Interviewer: What surface does this binder cover?

Designer: The target is a cell entry (Mce) related family protein from Streptomycetaceae. The 71-residue minibinder lies across a helix near its N-terminus, neighbouring strands and loops, and a helix bearing aromatic and basic side chains. All structures and binding outcomes here are computed, not measured.

Interviewer: The target sequence is: MNANPFNLRVIEEFRANGGAVGGEFAGTPLLLLTTRGARSGELRTTPLVYLPDADGRPHVFALNGGAPVAPAWYHNLRAHPESLRVELGGDAFPARAVEVTDPAEYEELWRRQTAAEPKFAAFRERAGRAIPVVRLERRG

The starting binder is: MSEKKEKIFEALIKLEAKKLGKSVKDLIGTGFDPENEDNPYGKQYKELKEKDDYSDEEFEKLMKELEELEK

Predicted structure:
């Protein structure tokens, strides 16, 4: 259950329109990530901007709006990695998370994400921490 | 009841985005957690989540205060 009404409106529109969300998100690649709460065990769905690789695998950045701590979805993903689901376009699938640890791959993904969404560079700098980059792979 | 809480939440996240020099899109698209205590309005989000109900008088007073902060 997600208590954030802005997230709920984005989720509703996403699901109603095959992954398309209008307004400020028009043309923005979004997915929905469902995680199991690390403490509560409750499922939570979060819309996230993603960056696909050459094979179409989505990557998400644990920015938390540029906050100095990682977002809840990242902690949930670490605590319950077997409970991940991704909605992307009109598709929904169980997922596995692979954290990008190779420094060259990590920086290339950041370069590409910053080219697509220039404000990501400022978010990274403001956060003042290493930002996990997570590849979400179809499971099964 | 949930309508009043939704309107208060909307006002708070707009103020949060303004204080952080960001848009609401920037916060949503990056998975922003509004209850984080390091955020300017994190305590208010936590209180909002925990409160059962707002009277019409409480709601109107709070919305006026939030609108003043947004100017």
């Amino acid at each position: 259950m997600n208590a954030n009404p802005f997230n709920l409106r984005v989720i509703e529109e996403f699901r109603a329109n095959g992954g398309a969300v209008g307004g400020e998100f028009a043309g923005t690649p979004l997915l929905l990530l469902t995680t199991r709460g690390a403490r509560s065990g409750e499922l939570r769905t979060t819309p996230l901007v993603y960056l696909p690789d050459a094979d179409g695998r989505p990557h998400v950045f644990a920015l938390n709006g540029g906050a100095p701590v990682a977002p809840a979805w990242y902690h949930n993903l670490r605590a319950h990695p077997e409970s991940l689901r991704v909605e992307l376009g009109g598709d929904a699938f169980p997922a596995r998370a692979v954290e990008v640890t190779d420094p060259a791959e990590y920086e290339e993904l950041w370069r590409r994400q910053t080219a697509a969404e220039p404000k990501f560079a400022a978010f990274r700098e403001r956060a003042g921490r290493a930002i996990p980059v997570v590849r979400l792979e179809r499971r099964g | 009841m949930s309508e009043k809480k939704e309107k208060i939440f909307e006002a708070l996240i707009k103020l949060e985005a303004k204080k952080l020099g960001k848009s609401v899109k920037d916060l949503i698209g990056t998975g922003f957690d509004p209850e984080n205590e390091d955020n300017p309005y994190g305590k208010q989000y936590k209180e909002l989540k925990e409160k059962d109900d707002y009277s019409d008088e409480e709601f109107e007073k709070l919305m006026k205060e939030l609108e003043e902060l947004e100017k």

What happens with binder edits Lys22 to Trp, Gly29 to Glu and Lys49 to Glu?

Designer: Loop residue Lys22 touches target Phe123, near the like-charged Arg126. Gly29, in helix 2, shares a backbone hydrogen bond with target Val49, and Lys49 has no steady contact. Predicted affinity increases, making this candidate the reference, the design that further edits build on. Trp22 lies against target Ala122, Phe123 and Arg126 and hydrogen-bonds to Gly65's backbone. Glu29 keeps the backbone bond, and Glu49 reaches target Ala3. Replacing repulsion with packing may help, but the credit cannot be divided.

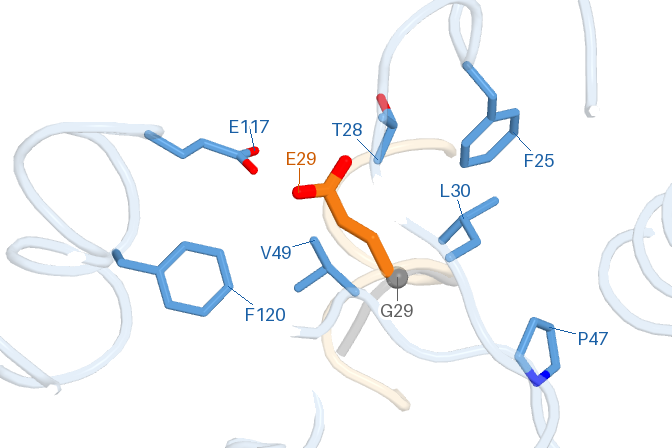
Gly29 to Glu near target Val49 and Glu117, with the old side chain gray, the new orange and target residues blue. Each close-up shows one of several predicted models, with close polar atoms joined by dashes; a bond that most other predictions lack is treated as absent in the text.

Interviewer: What about Phe32 to Ile?

Designer: This loop residue rests on target Asn64 and Gly65. Predicted affinity is far lower, and the binder has no reliable placement. A branched side chain may fit poorly where a flat ring lies.

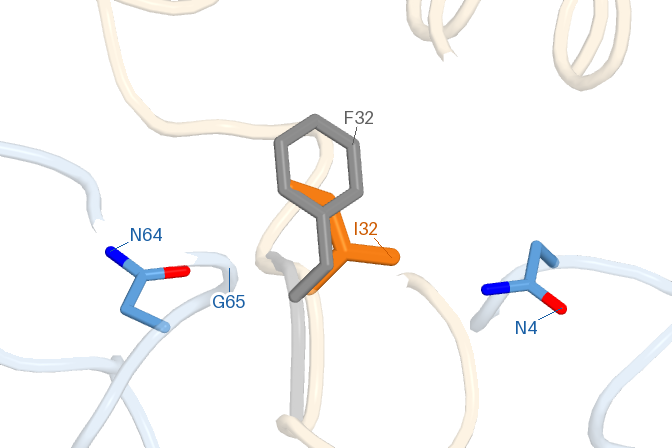
Phe32 to Ile beside target Asn64 and Gly65.

Interviewer: And Trp22 to Gly with Asp26 to Ala?

Designer: Trp22 covers the target's Phe123 patch, while Asp26 forms a salt bridge with target Lys119 but sits near the acidic Glu117. Predicted affinity is about unchanged, so the reference stays. Gly22 only grazes the target, and Ala26 still touches Phe123. Relief of repulsion might offset the lost contacts.

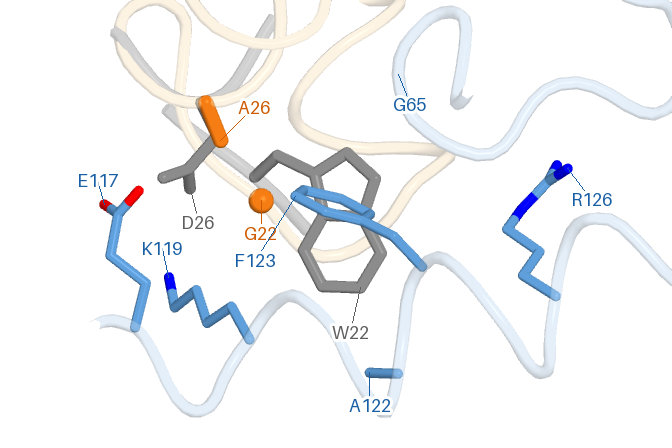
Trp22 to Gly and Asp26 to Ala near target Glu117, Lys119 and Phe123.

Interviewer: How about Phe9 to Tyr, Lys25 to Arg and Asp26 to Pro?

Designer: Phe9 covers target Ala3 through Pro5, Lys25 pairs with target Glu117, and Asp26 with target Lys119. Predicted affinity decreases sharply, with no dependable pose. Proline may distort helix 2, though the other edits could contribute.

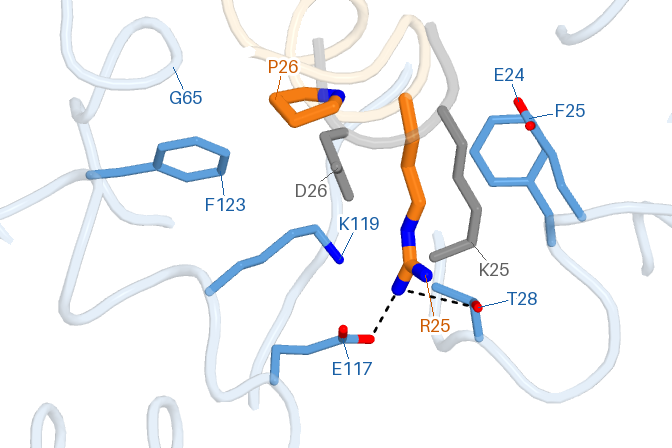
Lys25 to Arg and Asp26 to Pro near target Glu24, Glu117 and Lys119.

Interviewer: What does Phe32 to Gln do?

Designer: It replaces the ring against target Asn64 and Gly65. Predicted affinity is much lower, and the binding position is uncertain. With both polar and aliphatic replacements faring badly, ring shape probably matters.

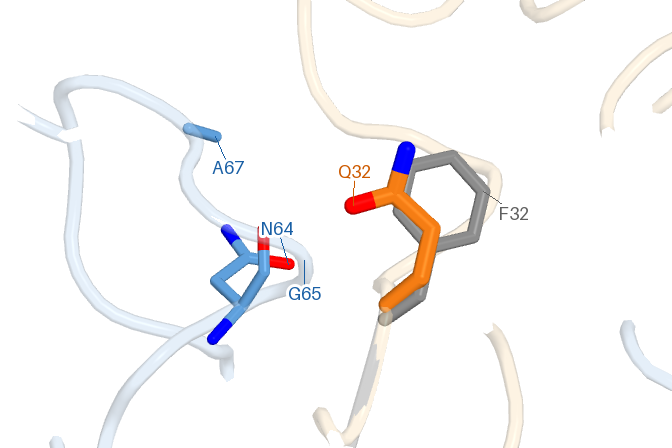
Phe32 to Gln near target Asn64, Gly65 and Ala67.

Interviewer: And Pro40 to Ile?

Designer: Pro40 sits in a loop without lasting target contact. Predicted affinity is higher, and Ile40 joins the reference. It has no steady contact either, and binder Glu29 and Phe32 actually lose packing, so the contacts don't explain the gain.

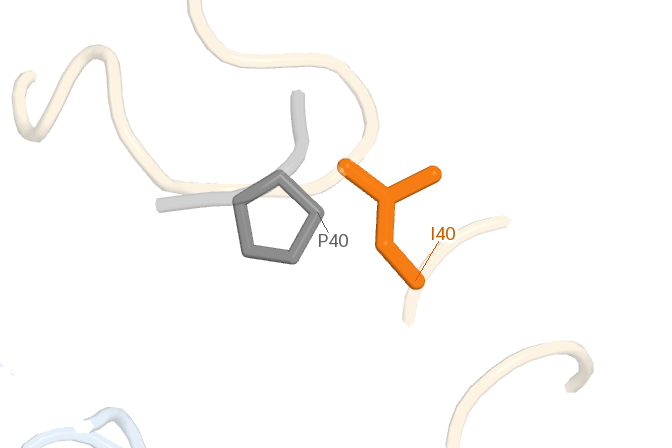
Pro40 to Ile, with no target residue close enough to draw.

Interviewer: What of Ile13 to Thr, Trp22 to Tyr and Lys25 to Ser?

Designer: On the target, Ile13 touches Phe6, Trp22 the Phe123 patch, and Lys25 both Glu24 and Phe25. This candidate has lower predicted affinity and is dropped. Thr13 still meets Phe6, while Tyr22 and Ser25 hydrogen-bond to target Arg126 and Glu24, respectively. Those bonds may not repay the reduced nonpolar surface.

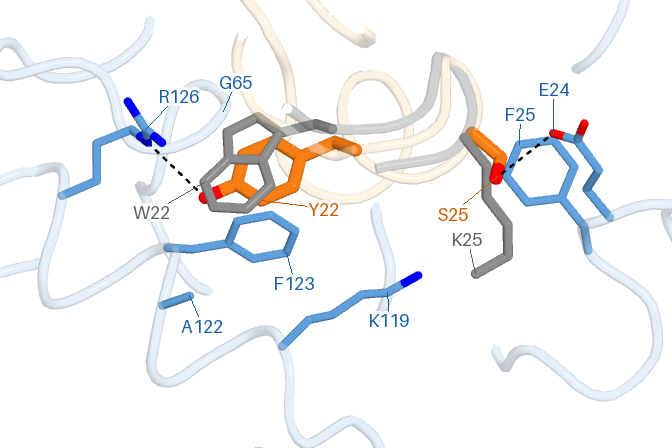
Trp22 to Tyr and Lys25 to Ser near target Glu24, Phe123 and Arg126.

Interviewer: How do Val24 to Leu and Gly31 to Thr fare?

Designer: Val24 touches target Phe6, and loop residue Gly31 skims target Thr46, Leu48 and Trp73. Predicted affinity decreases greatly, and no trustworthy pose emerges. Both edits add bulk, so crowding is plausible, especially at the glycine.

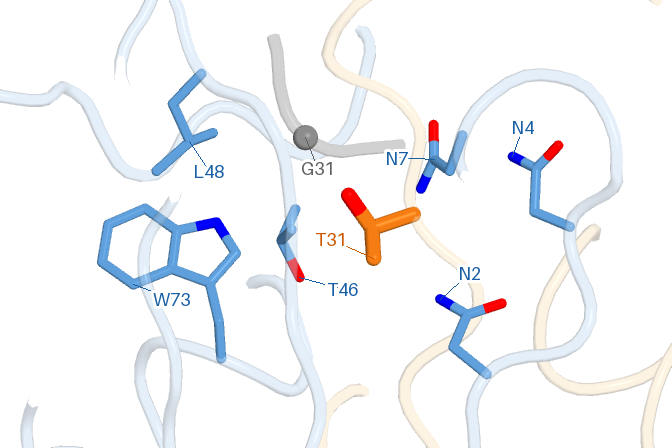
Gly31 to Thr, laid onto the reference pose, near target Thr46, Leu48 and Trp73.

Interviewer: And Asp26 to Gly with Leu27 to Phe?

Designer: Asp26 contacts target Lys119 and Phe123, and Leu27 touches target Gly65. Predicted affinity is far lower. Gly26 loses those contacts, Phe27 stays on Gly65, and binder Trp22 loses its hydrogen bond there. Glycine may loosen the helix, or the new ring may displace Trp22.

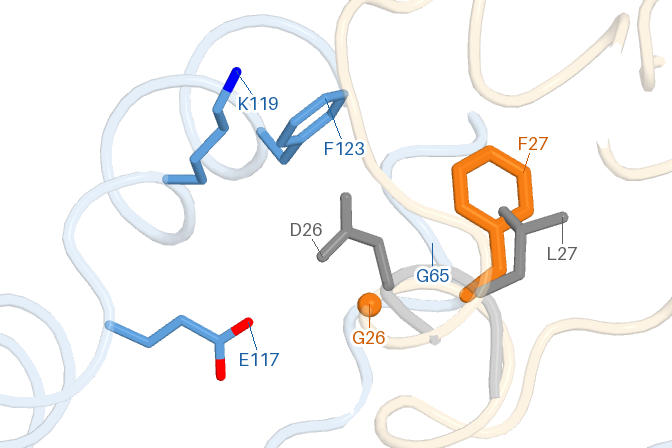
Asp26 to Gly and Leu27 to Phe near target Gly65, Lys119 and Phe123.

Interviewer: What about Trp22 to Gly, Asp26 to Phe and Ile28 to Tyr?

Designer: The first two share target Lys119 and Phe123, while Ile28 nestles against target Phe6, Phe25 and Pro47. Predicted affinity holds roughly level, and the reference stands. The pose shifts: Gly22 loses contact, Phe26 spreads over target Glu117, Lys119, Phe120 and Phe123, and Tyr28 hydrogen-bonds to target Asn7 and Val49. These gains may compensate for the missing tryptophan.

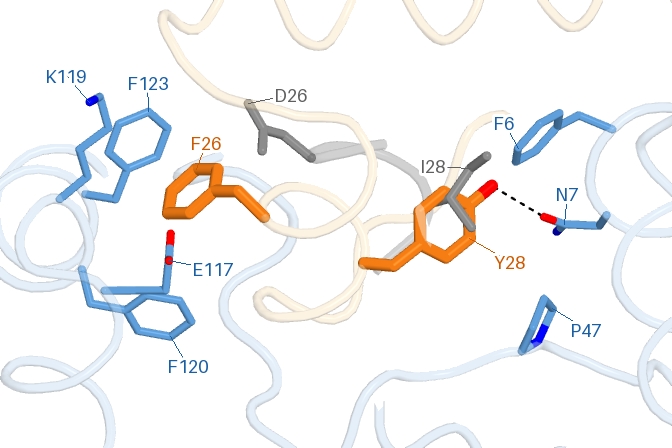
Ile28 to Tyr and Asp26 to Phe near target Phe6, Asn7, Phe120 and Phe123.

Interviewer: And Glu70 to Arg?

Designer: Glu70, in helix 4, has no regular target partner. Predicted affinity is essentially the same, and the edit is not kept. Arg70 finds no partner either, which likely explains why reversing the charge matters little.

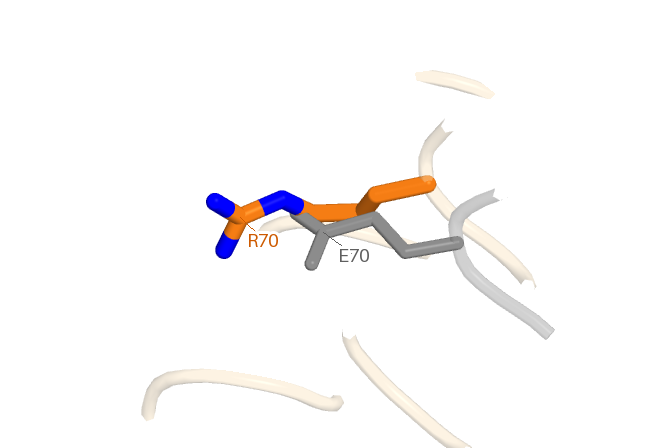
Glu70 to Arg, with no target residue within drawing range.

Interviewer: What follows from Pro34 to Ala with Asp38 to Asn?

Designer: Both are loop residues: Pro34 brushes target Asn2 and Asn4, and Asp38 touches target Val69. Predicted affinity increases greatly, and this candidate becomes the reference. Ala34 only grazes Asn4, and Asn38 has no steady contact, so the interface offers no clear explanation. Perhaps the loop settles more easily.

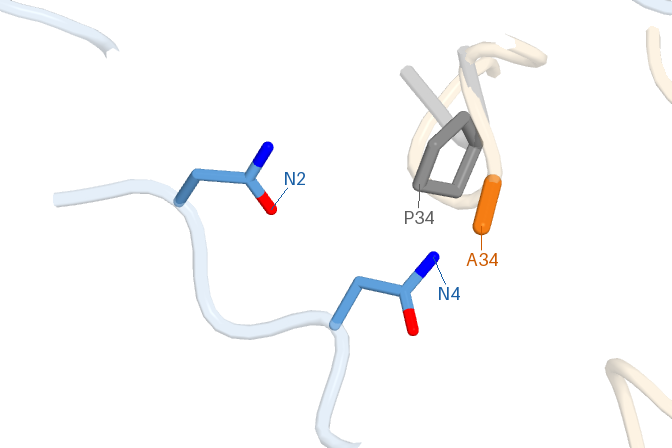
Pro34 to Ala beside target Asn2 and Asn4.

Interviewer: How about Ile28 to Tyr, Gly31 to Val and Glu35 to Asp?

Designer: Ile28 contacts target Phe6, Val10, Phe25 and Pro47, Gly31 skims target Leu48 and Trp73, and Glu35 hydrogen-bonds to target Ala3's backbone. Predicted affinity is much lower, with no convincing placement. Tyr28 is tolerated in an earlier combination, so suspicion falls more on enlarging Gly31, though nothing isolates it.

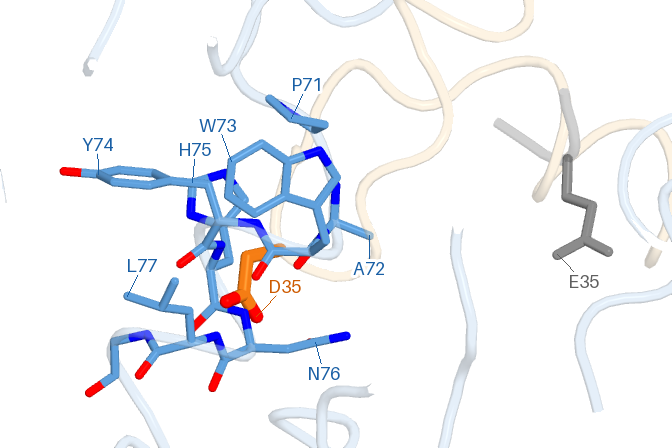
Glu35 to Asp, laid onto the reference pose, with target Pro71 through Arg78.

Interviewer: And Ile13 to Val, Val24 to Glu and Asp33 to Pro?

Designer: Ile13 and Val24 both touch target Phe6. Asp33 forms a salt bridge with target Arg44 and hydrogen bonds with Asn64 and Ala72. Predicted affinity decreases steeply, leaving the pose unresolved. A charge beside Phe6 could be costly, as could losing Asp33's polar links.

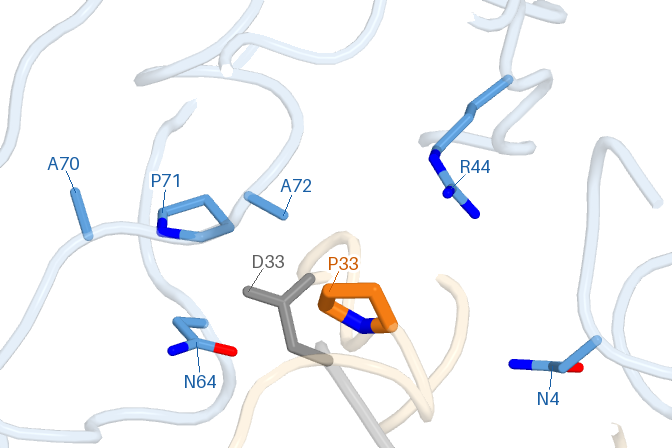
Asp33 to Pro near target Arg44, Asn64 and Ala72.

Interviewer: What about Trp22 to Gly with Phe32 to Val?

Designer: Trp22 covers the target's Phe123 patch, and Phe32 rests on target Asn64 and Gly65. Predicted affinity is far lower. Gly22 loses contact and Val32 scarcely reaches the target. Since other candidates tolerate Gly22, losing Phe32 is the likelier cause.

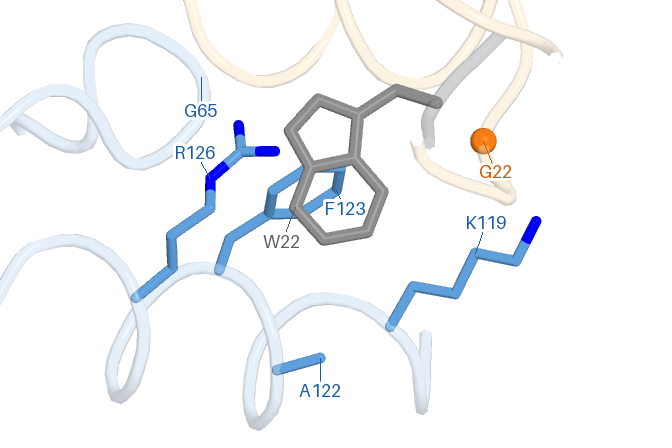
Trp22 to Gly near target Ala122, Phe123 and Arg126.

Interviewer: And Val24 to Ile with Glu35 to Ala?

Designer: Val24 meets target Phe6, and Glu35 bonds to target Ala3. Predicted affinity hardly moves, so neither edit is kept. Ile24 preserves the packing while Ala35 gives up the hydrogen bond, suggesting that bond is dispensable.

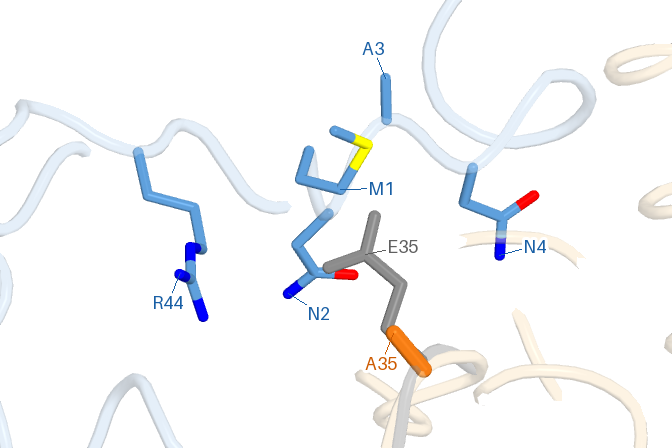
Glu35 to Ala near target Ala3 and Arg44.

Interviewer: How do Leu20 to His, Trp22 to Ser and Asp26 to Ile fare?

Designer: Leu20 lightly contacts target Gly65 and Arg126, and the other two cover target Lys119 and Phe123. There is a large decrease in predicted affinity. His20 makes a backbone hydrogen bond to Arg126, and Ser22 and Ile26 touch Phe123, but binder Thr30 loses its contact with that ring. Packing may suffer, though no single cause stands out.

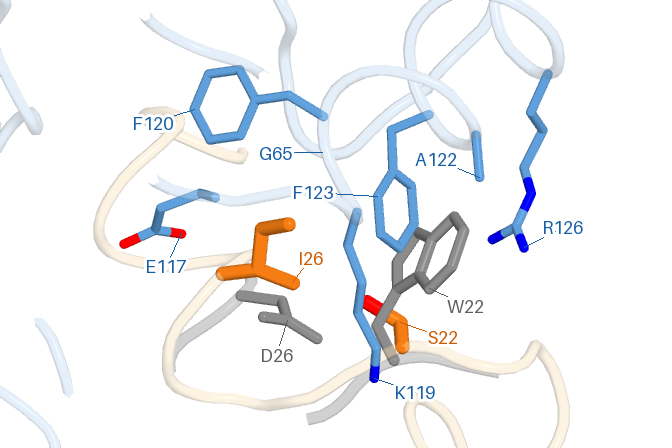
Trp22 to Ser and Asp26 to Ile near target Phe120, Phe123 and Arg126.

Interviewer: What of Thr30 to Met with Glu35 to Asp?

Designer: Thr30 sits against target Leu63 and Phe123 and hydrogen-bonds to the backbone of Asn64 and Gly65. Glu35 bonds to target Ala3. Predicted affinity is much lower. Met30 keeps Leu63 but trades those bonds for one to target Trp73, and binder Asp33 loses its hydrogen bonds too. Asp35 gains a salt bridge with target Arg44, apparently too little to offset the disrupted network.

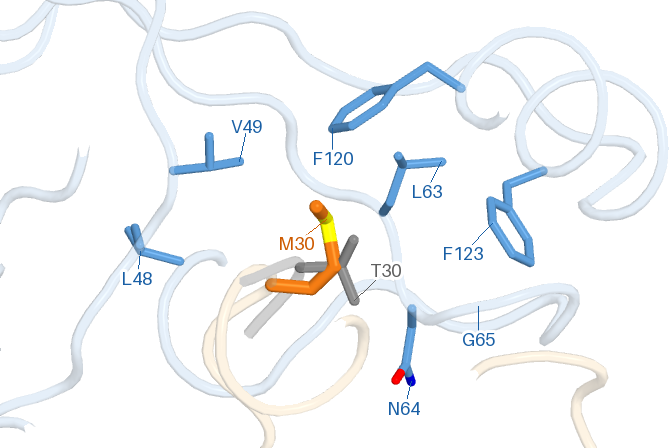
Thr30 to Met near target Leu63, Asn64, Gly65 and Phe123.

Interviewer: And Trp22 to Gln, Glu29 to Gly and Asn38 to Asp?

Designer: Trp22 covers the target's Phe123 patch, Glu29 bonds to target Val49's backbone, and Asn38 has no steady partner. Predicted affinity decreases sharply, without a credible pose. The candidate removes residues from two earlier gains, and the losses may compound.

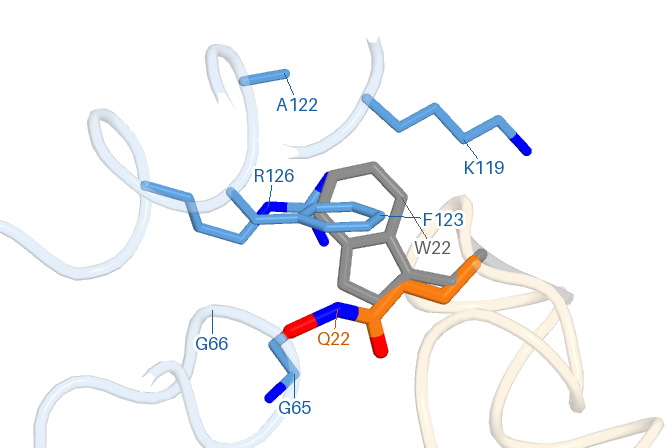
Trp22 to Gln near target Gly65, Phe123 and Arg126.

Interviewer: Which design comes out best overall?

Designer: The one carrying Trp22, Glu29, Ala34, Asn38, Ile40 and Glu49, with far higher predicted affinity than the start. Its sequence is: MSEKKEKIFEALIKLEAKKLGWSVKDLIETGFDAENENNIYGKQYKELEEKDDYSDEEFEKLMKELEELEK

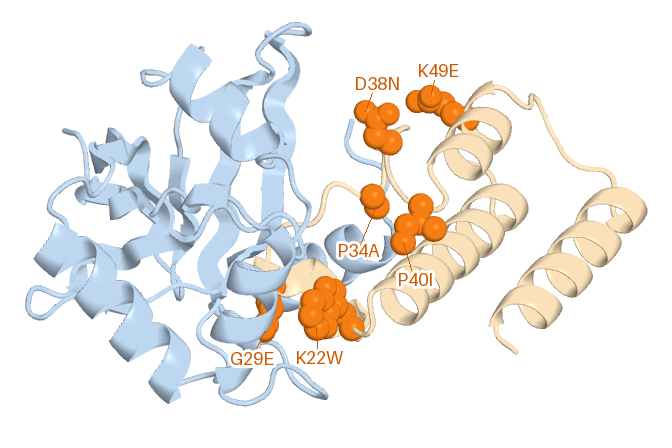
The whole final complex, target pale blue and binder pale orange, with side chains that differ from the start as orange spheres.

Interviewer: So what does this target want from a binder?

Designer: The predictions favor nonpolar side chains at binder positions 13, 24 and 28 around target Phe6, with Phe9 nearby. They favor covering target Phe123, as Trp22 does, although Gly22 is tolerated in candidates carrying Ala26 or Phe26. Along target Asn64 and Gly65, they favor keeping the binder's small, hydrogen-bonding Thr30, compact Gly31, aromatic Phe32 and acidic Asp33. Ala34 with Asn38, and Ile40, are favored despite little direct contact.

Avoid replacing Phe32. On the less certain evidence of combined edits, also avoid bulk at binder positions 30 and 31, charge at 24, and proline or glycine at 26.